The target was a DUF2262 domain-containing protein from Clostridia, possibly one domain of a longer chain. Its binding site consisted mostly of strands, flanked by loops, and mixed hydrophobic side chains with many acidic ones. The binder was a 119-residue nanobody with three binding loops, CDR1 to CDR3.

Target sequence: MANIIHHAKLGDLCHMKSPQSIHCWHGTITGCEQGFDIILASSNLDVADVDFIADIIQNWKYHEEKALEHIRVKLATQPELFNLSKETGKNASKLKDVPFDCPQFVFYEKQEWAIVFLENGLGVGEPFGVSVNFNGKALTGIYDLSDAEEIEDE

Starting nanobody: QVQLQESGGGLVQAGGSLRLSCAASGTIFFDEWMGWYRQAPGKQREWVAGINYNDYTKYADFVKGRFTISRDNAKNTVFLQMNSLKPEDTAVYYCNRRSIRFGGEPDPWGKGTQVTVSS

Modelled complex:
């Protein structure tokens, strides 16, 4: 059942519960169409670090820029993780603007969180996108969420 | 662990329609994408459509406009409505899901559901 919660620091949140007792609170970020979600295996929102979340979403553009620079480094150093050639990865890493877009912010307990870029100009991560995962301010990984293609022998 | 089961395939004449279903069991997290893929004989598996928990949808260029992905959260089920089917849509269709939190670790592929479009 979904309901609206008026949170002093996070604004209006749409609270939903799955049949398996996973809870999601969806909120908005001015200027960021996809907004944010807090996803917990608890009905108690205080399991998440609300002050940390508030700080991230208030400064979402800065954090998007940091995530994009992490992607730039990965494109330059390990382009095969995106199924890109070394040449394509290097060229993409030198662009003035790293071509990833439509950020979606997702938070878990404590300070675990991610930014998912739902769209990009490189055709990578289709259909699910590319995530940049963090704990606090520390990068924990960058992932192509759609690693599903296989080559099968005949 | 999540288990996915595809159904709804069959034989249909060109121009016809089918609705595929992907039922999920086990723990479902709100940070998951679910998607449809297909594999024709002698070809690589390719993505068809995806949907996230906030109903953001994406479609491969070759199927946009003819297919619609949707979700029923109450039943943990994802659907693919396929209209205006063409013989080149003949393939085994698979669903899969990815979680943001765990870096998109893949679930095992299921058996899929066969779609055959006759001319």
């Amino acid at each position: 059942m979904a309901n609206i919660i008026h949170h002093a620091k996070l604004g209006d949140l749409c609270h939903m519960k799955s049949p398996q007792s996973i809870h999601c609170w969806h909120g908005t970020i001015t200027g960021c169409e996809q907004g944010f979600d807090i996803i917990l295996a608890s009905s108690n929102l205080d399991v998440a670090d609300v002050d940390f979340i508030a700080d991230i979403i208030q400064n979402w553009k800065y954090h998007e820029e940091k995530a994009l620079e992490h992607i730039r480094v990965k494109l330059a150093t390990q382009p095969e993780l995106f199924n890109l050639s070394k040449e394509t990865g290097k060229n993409a890493s030198k662009l003035k603007d790293v071509p990833f877009d439509c950020p979606q912010f997702v938070f878990y307990e404590k300070q675990e969180w991610a930014i998912v870029f739902l769209e990009n100009g490189l055709g990578v991560g289709e259909p699910f996108g590319v995530s940049v995962n963090f704990n606090g301010k520390a990068l924990t990984g960058i992932y192509d969420l759609s690693d599903a293609e296989e080559i099968e022998d005949e | 662990q999540v288990q996915l089961q595809e159904s709804g395939g069959g034989l249909v004449q060109a121009g016809g329609s089918l609705r595929l279903s992907c039922a999920a069991s086990g723990t479902i997290f709100f940070d998951e994408w679910m998607g449809w893929y297909r594999q024709a004989p002698g070809k690589q598996r390719e993505w068809v459509a995806g949907i996230n928990y906030n109903d953001y949808t994406k479609y491969a260029d070759f199927v946009k406009g003819r297919f619609t992905i949707s979700r029923d959260n109450a039943k943990n089920t994802v659907f693919l409505q396929m209209n205006s089917l063409k013989p080149e849509d003949t393939a085994v269709y698979y669903c899969n899901r990815r979680s943001i939190r765990f870096g998109g670790e893949p679930d095992p592929w299921g058996k899929g559901t066969q779609v055959t479009v006759s001319s």

Numbering runs sequentially along each chain, without an antibody scheme. All structures and effects on binding were predicted by a model, so they are plausible guesses rather than measurements. Each variant mutated the nanobody and was compared with the reference, the best design up to that point.

## Variant 1

Y56->L/R101->Y changed two loops. In CDR2, Y56 had packed on target Q34, L118 and E119 and hydrogen-bonded to E119. In CDR3, R101 had contacted target Y108 and formed salt bridges with E109 and E112. The pair was predicted to weaken binding greatly, and no reliable pose emerged. Losing polar partners for these glutamates may explain this, though neither mutation was isolated.

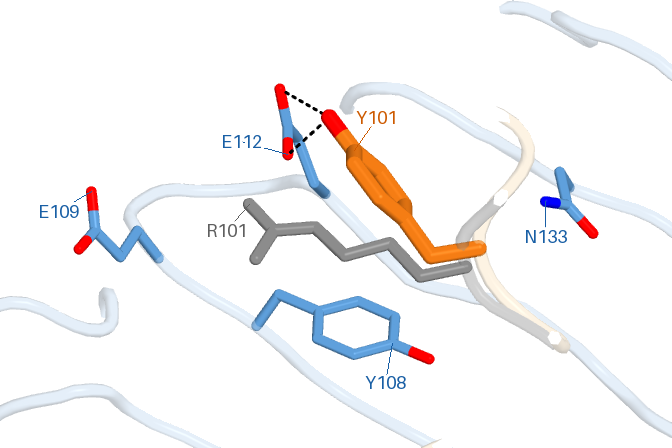
R101->Y near target Y108, E109 and E112, with the old side chain gray, the new one orange and target residues blue. Here and below, any dashes link polar atoms that lie close in one sampled model; a bond that most other predictions lack is treated as absent in the text.

## Variant 2

G103->P replaced a CDR3 glycine that only grazed target Y143 and L145. Predicted binding improved, and this became the reference. Proline packed on target Y143, probably adding hydrophobic contact while stiffening the loop.

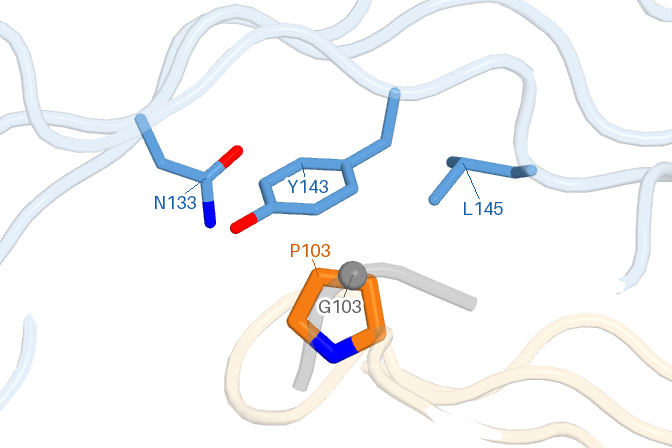
G103->P near target N133, Y143 and L145.

## Variant 3

In D31->I/K58->Y, CDR1's D31 had touched target I39 and hydrogen-bonded to Y108. CDR2's K58 had bonded to the backbone of target L118 and P127 and formed a salt bridge with E126. The variant underperformed in silico. The pose shifted, I31 found no stable partner, and Y58 kept only packing on target P127. Losing lysine's polar bonds was a plausible cause.

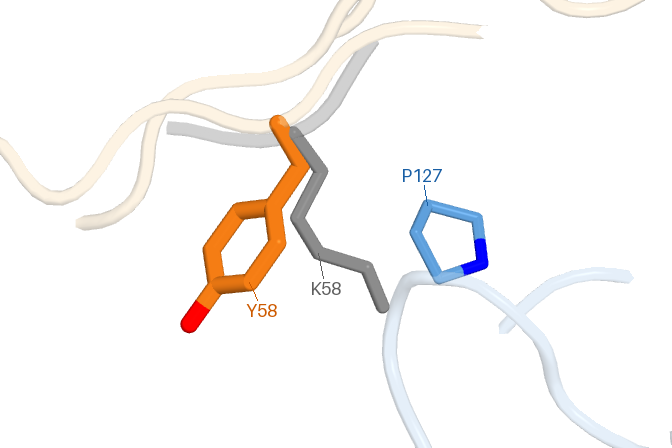
K58->Y beside target P127, with the old binder overlaid on the new pose.

## Variant 4

F30->E altered a CDR1 residue lying across target M16, K17, S18, I22, H23, C24 and I39. Predicted binding was essentially unchanged, so the reference stayed. Glutamate touched only target I22 and I39, suggesting that the ring's broad contact contributed less than it appeared to.

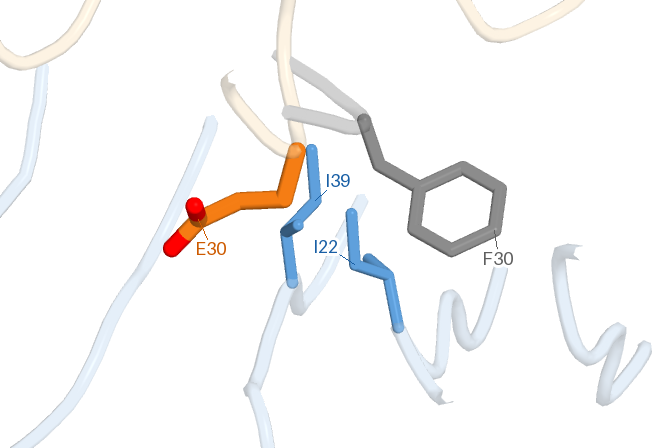
F30->E near target I22 and I39, with the old binder overlaid on the new pose.

## Variant 5

K58->I, alone, replaced the lysine bonded to target E126 and the nearby backbone. It was predicted to weaken binding. Isoleucine packed on target P127 and F128 but made no polar bonds, and binder W33 and Y56 lost contacts too. As with tyrosine, packing apparently could not replace a charged hydrogen-bond donor.

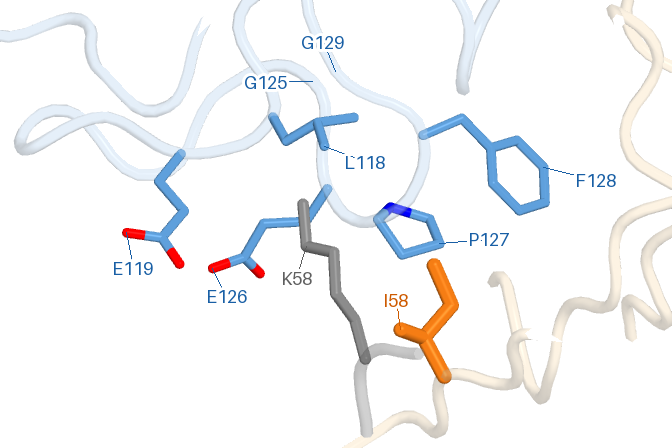
K58->I near target L118, E126, P127 and F128.

## Variant 6

S99->N/P106->R changed two CDR3 residues: S99 had brushed target L145, and P106 had rested on A148. Predicted binding stayed about level, and neither mutation was kept. N99 remained marginal, while R106 formed a salt bridge with target D147. That gain may have been offset when binder R101 lost its backbone bond to target Y108.

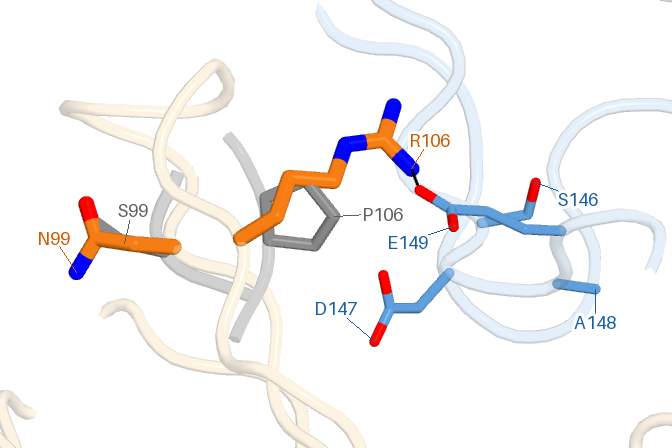
S99->N/P106->R near target S146, D147, A148 and E149.

## Variant 7

S99->R/I100->Y replaced the marginal serine and its neighbor, which had packed on target V116 and bonded through its backbone to N133. Predicted binding was sharply reduced. Y100 kept both contacts and reached target L145, and R99 added little, but binder F29, D31 and W47 lost contacts. The bulkier pair may have disturbed how the nanobody sat.

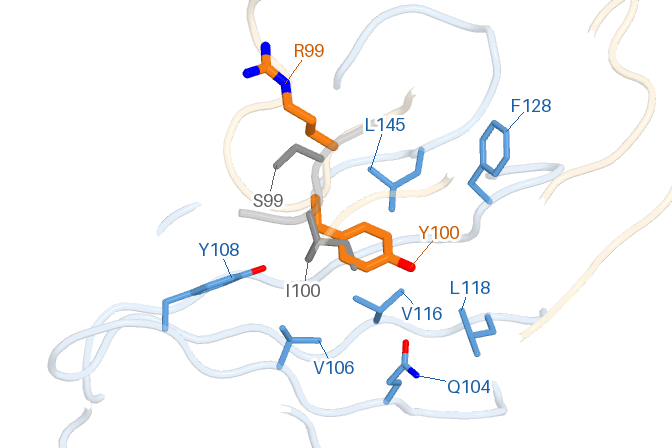
S99->R/I100->Y near target V116, F128 and L145.

## Variant 8

R98->Y/S99->V included a CDR3 arginine that had packed on target F128 and L145 and bonded to the backbone of D144 and L145, while S99 had scarcely engaged. The variant underperformed badly in silico. Y98 retained only packing on target L145, and V99 had no lasting contact. The lost backbone bonds probably mattered, although valine could have contributed.

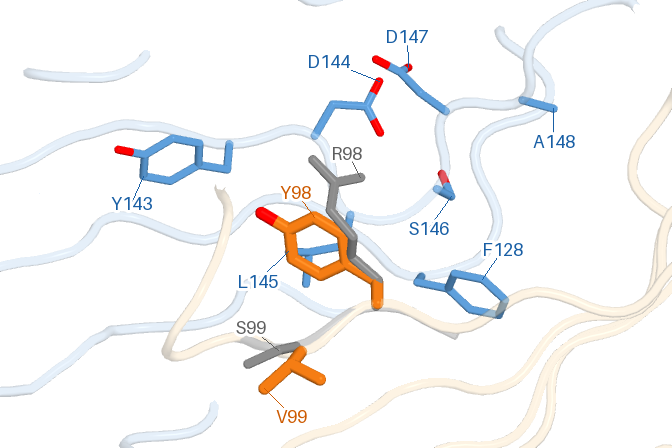
R98->Y/S99->V near target F128, D144 and L145.

## Variant 9

P106->R, now alone, replaced the proline on target A148. Predicted binding did not appreciably change, and the reference stood. Arginine merely skimmed target S146 and D147, suggesting that the earlier salt bridge was not dependable.

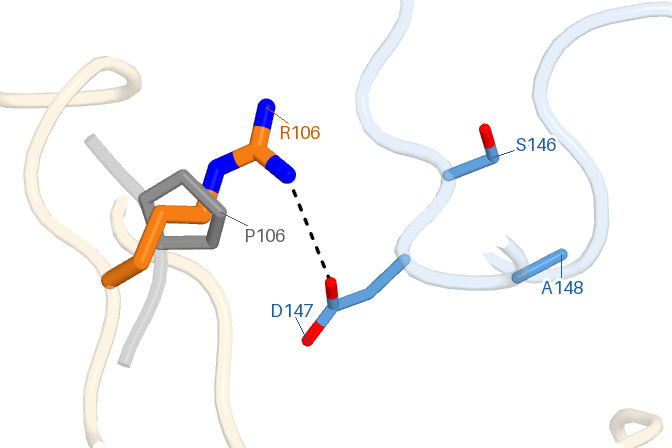
P106->R near target S146, D147 and A148.

## Variant 10

R98->N shortened the side chain that met target F128, D144 and L145. Predicted binding was reduced. Asparagine kept the packing and the backbone bond to target L145, but lost the one to D144. Arginine's reach and charge probably suited this acidic region better than asparagine or tyrosine did.

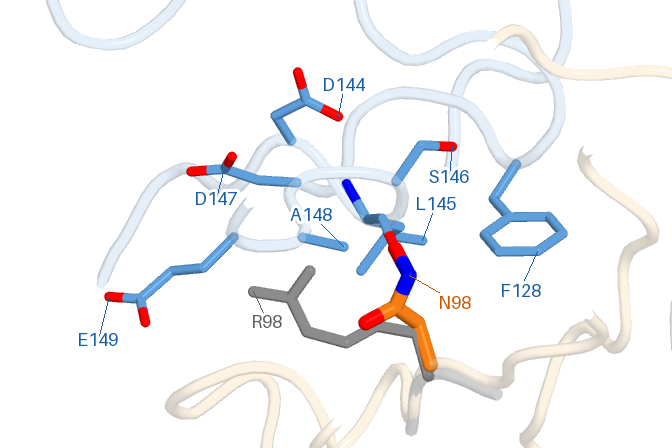
R98->N near target F128, D144 and L145.

## Variant 11

D31->L/W33->N changed CDR1, where D31 had contacted target I39 and Y108, and W33 had packed on L118 and F128 and bonded to F128's backbone. The variant outperformed the reference in silico and replaced it. N33 still packed on target F128, while L31 had no persistent contact. The loop rearranged: binder E32 took over the hydrogen bond to target Y108, and binder I28 reached target Q20. Those contacts had also appeared in variant 3, so they alone did not explain the gain, and neither mutation could be credited separately.

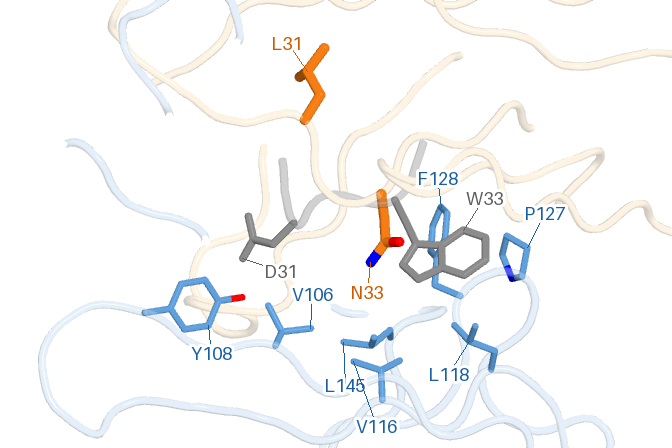
D31->L/W33->N near target Y108, L118 and F128.

## Variant 12

G50->N added a side chain where CDR2 lightly touched target P127 and F128. It was predicted to weaken binding severely. Asparagine packed on both, while binder Y56 lost target Q34. Glycine may have left room for this target loop, which asparagine crowded.

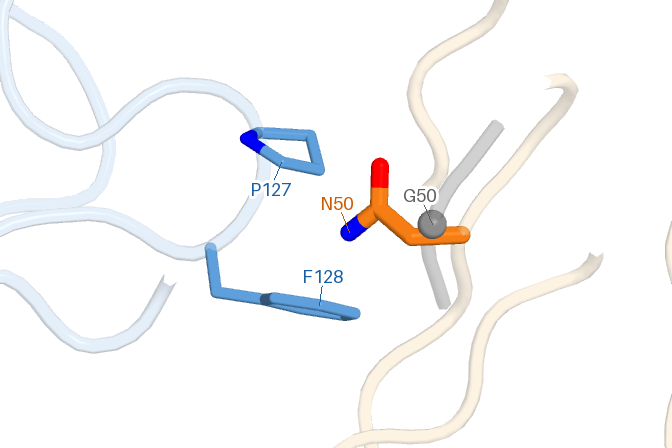
G50->N beside target P127 and F128.

## Variant 13

In F30->Y/N52->Q, F30 had packed on target I22 and I39, and CDR2's N52 had grazed Q104 and L118. Predicted binding was about the same, and the pair was dropped. Y30 made only faint contacts, and Q52 reached target F128. Binder Y53 gained a hydrogen bond to target Q104 as binder N54 lost one to target D37, perhaps an even trade.

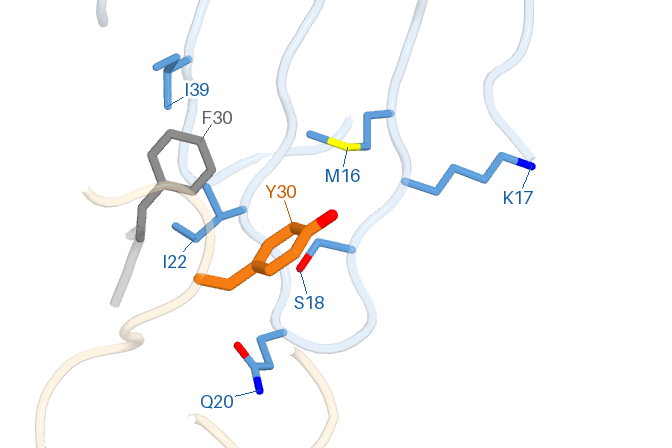
F30->Y near target M16, S18, I22 and I39.

## Variant 14

P106->G removed a proline that now only brushed target A148. Predicted binding was effectively unchanged, so proline stayed. Glycine made no consistent contact, again suggesting that the proline's contact mattered little.

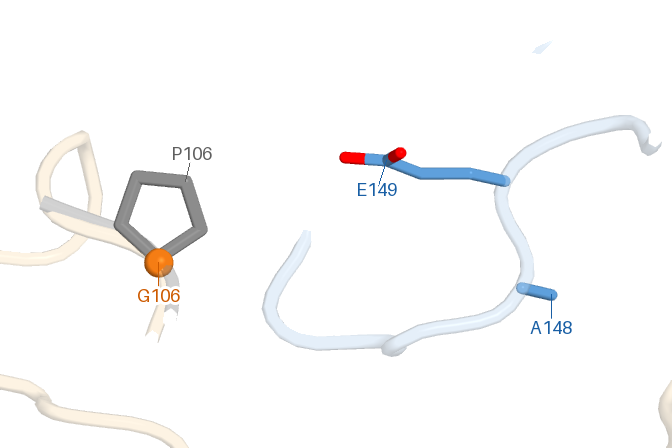
P106->G near target A148 and E149.

## Variant 15

Y56->W enlarged the ring that lay on target Q34, L118 and E119 and hydrogen-bonded to E119. The variant underperformed in silico. Tryptophan kept the packing but lost the bond, pointing to a role for tyrosine's hydroxyl, which leucine in variant 1 also lacked.

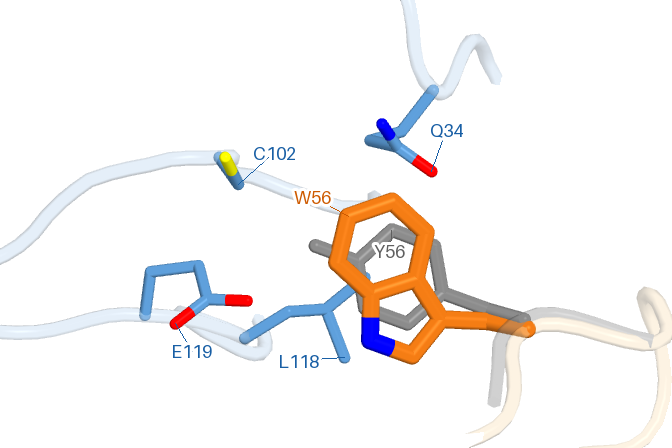
Y56->W near target Q34, L118 and E119.

## Variant 16

P106->D/D107->T replaced the proline grazing target A148 and a CDR3 aspartate with no steady partner. The pair was predicted to strengthen binding and became the reference. Neither new residue held a target contact, so contacts did not explain the gain. A change in loop shape was one possibility.

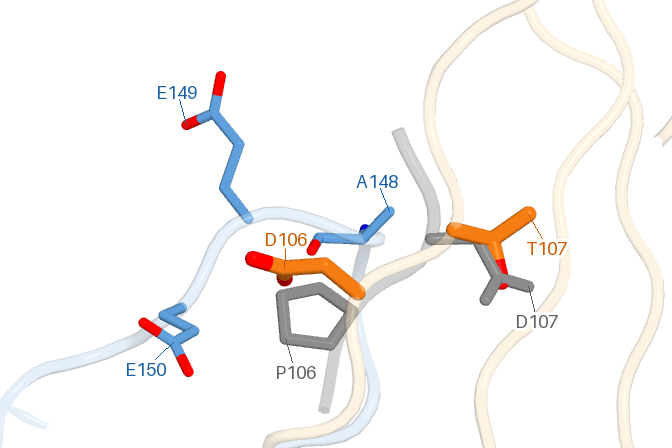
P106->D/D107->T near target A148, E149 and E150.

## Variant 17

I100->P altered the residue packed on target V116 and backbone-bonded to N133. Predicted binding was reduced. Both contacts survived, but binder F30, N52 and N76 lost theirs with target I22, Q104 and P19, respectively. Proline's constrained backbone may have nudged the whole nanobody.

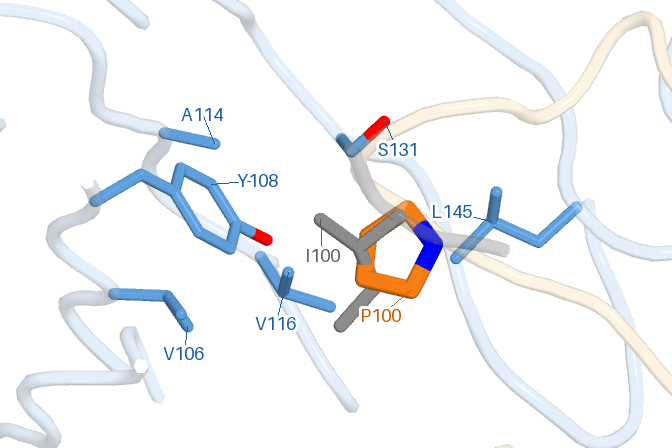
I100->P near target V106, A114 and V116.

## Variant 18

N33->I replaced the asparagine against target F128. Predicted binding was greatly reduced. Isoleucine packed on target F128 and L145, while binder N54 lost its bond to target D37. Since the larger tryptophan had been accommodated, branching near the backbone or the lack of a polar group seemed likelier causes than size.

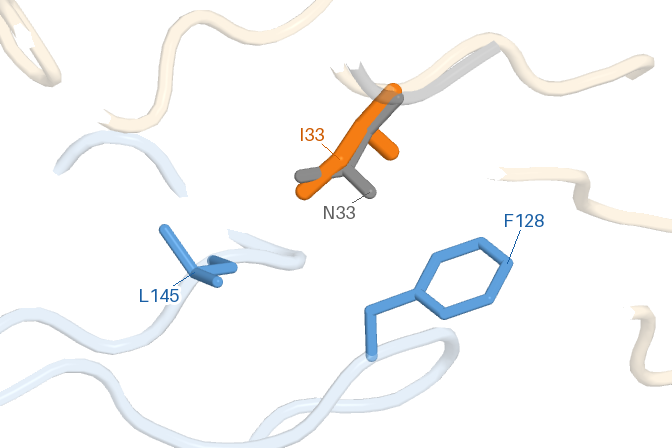
N33->I beside target F128 and L145.

## What the predictions favored

The best design was variant 16, carrying D31->L/W33->N/G103->P/P106->D/D107->T. It had a confidently modelled interface and far outperformed the starting nanobody in silico.

Final nanobody: QVQLQESGGGLVQAGGSLRLSCAASGTIFFLENMGWYRQAPGKQREWVAGINYNDYTKYADFVKGRFTISRDNAKNTVFLQMNSLKPEDTAVYYCNRRSIRFPGEDTPWGKGTQVTVSS

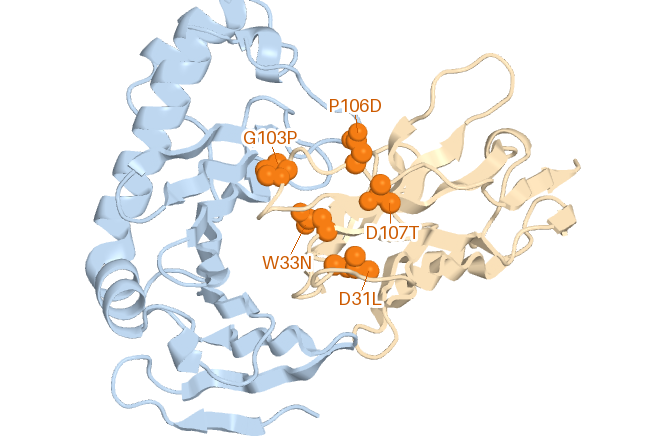
The final complex, with the target pale blue, the binder pale orange and side chains that differ from the start as orange spheres.

The predictions favored long, positive side chains facing the target's acidic regions. Binder K58 paired with target E119 and E126, and binder R98 bonded to the backbone around target L145 and D147. Binder R101 paired with target E109 and E112, though it was never mutated alone. Binder Y56 seemed to need its hydroxyl for target E119, while binder E32, Y53 and N54 supplied further hydrogen bonds to target Y108 and D37.

At the hydrophobic surfaces, fit appeared to matter more than added contact. The favored binder residues were isoleucine at 100 on target V116, proline at 103 on target Y143, and glycine at 50 and asparagine at 33 beside target F128. Binder positions 30 and 106 were tolerant, and the benefit of D106 with T107 remained unexplained.

The predictions argued against removing the positive charges at binder positions 58 and 98, losing the hydroxyl at 56, adding bulk at 50 or at 99 and 100 together, and placing isoleucine at 33 or proline at 100.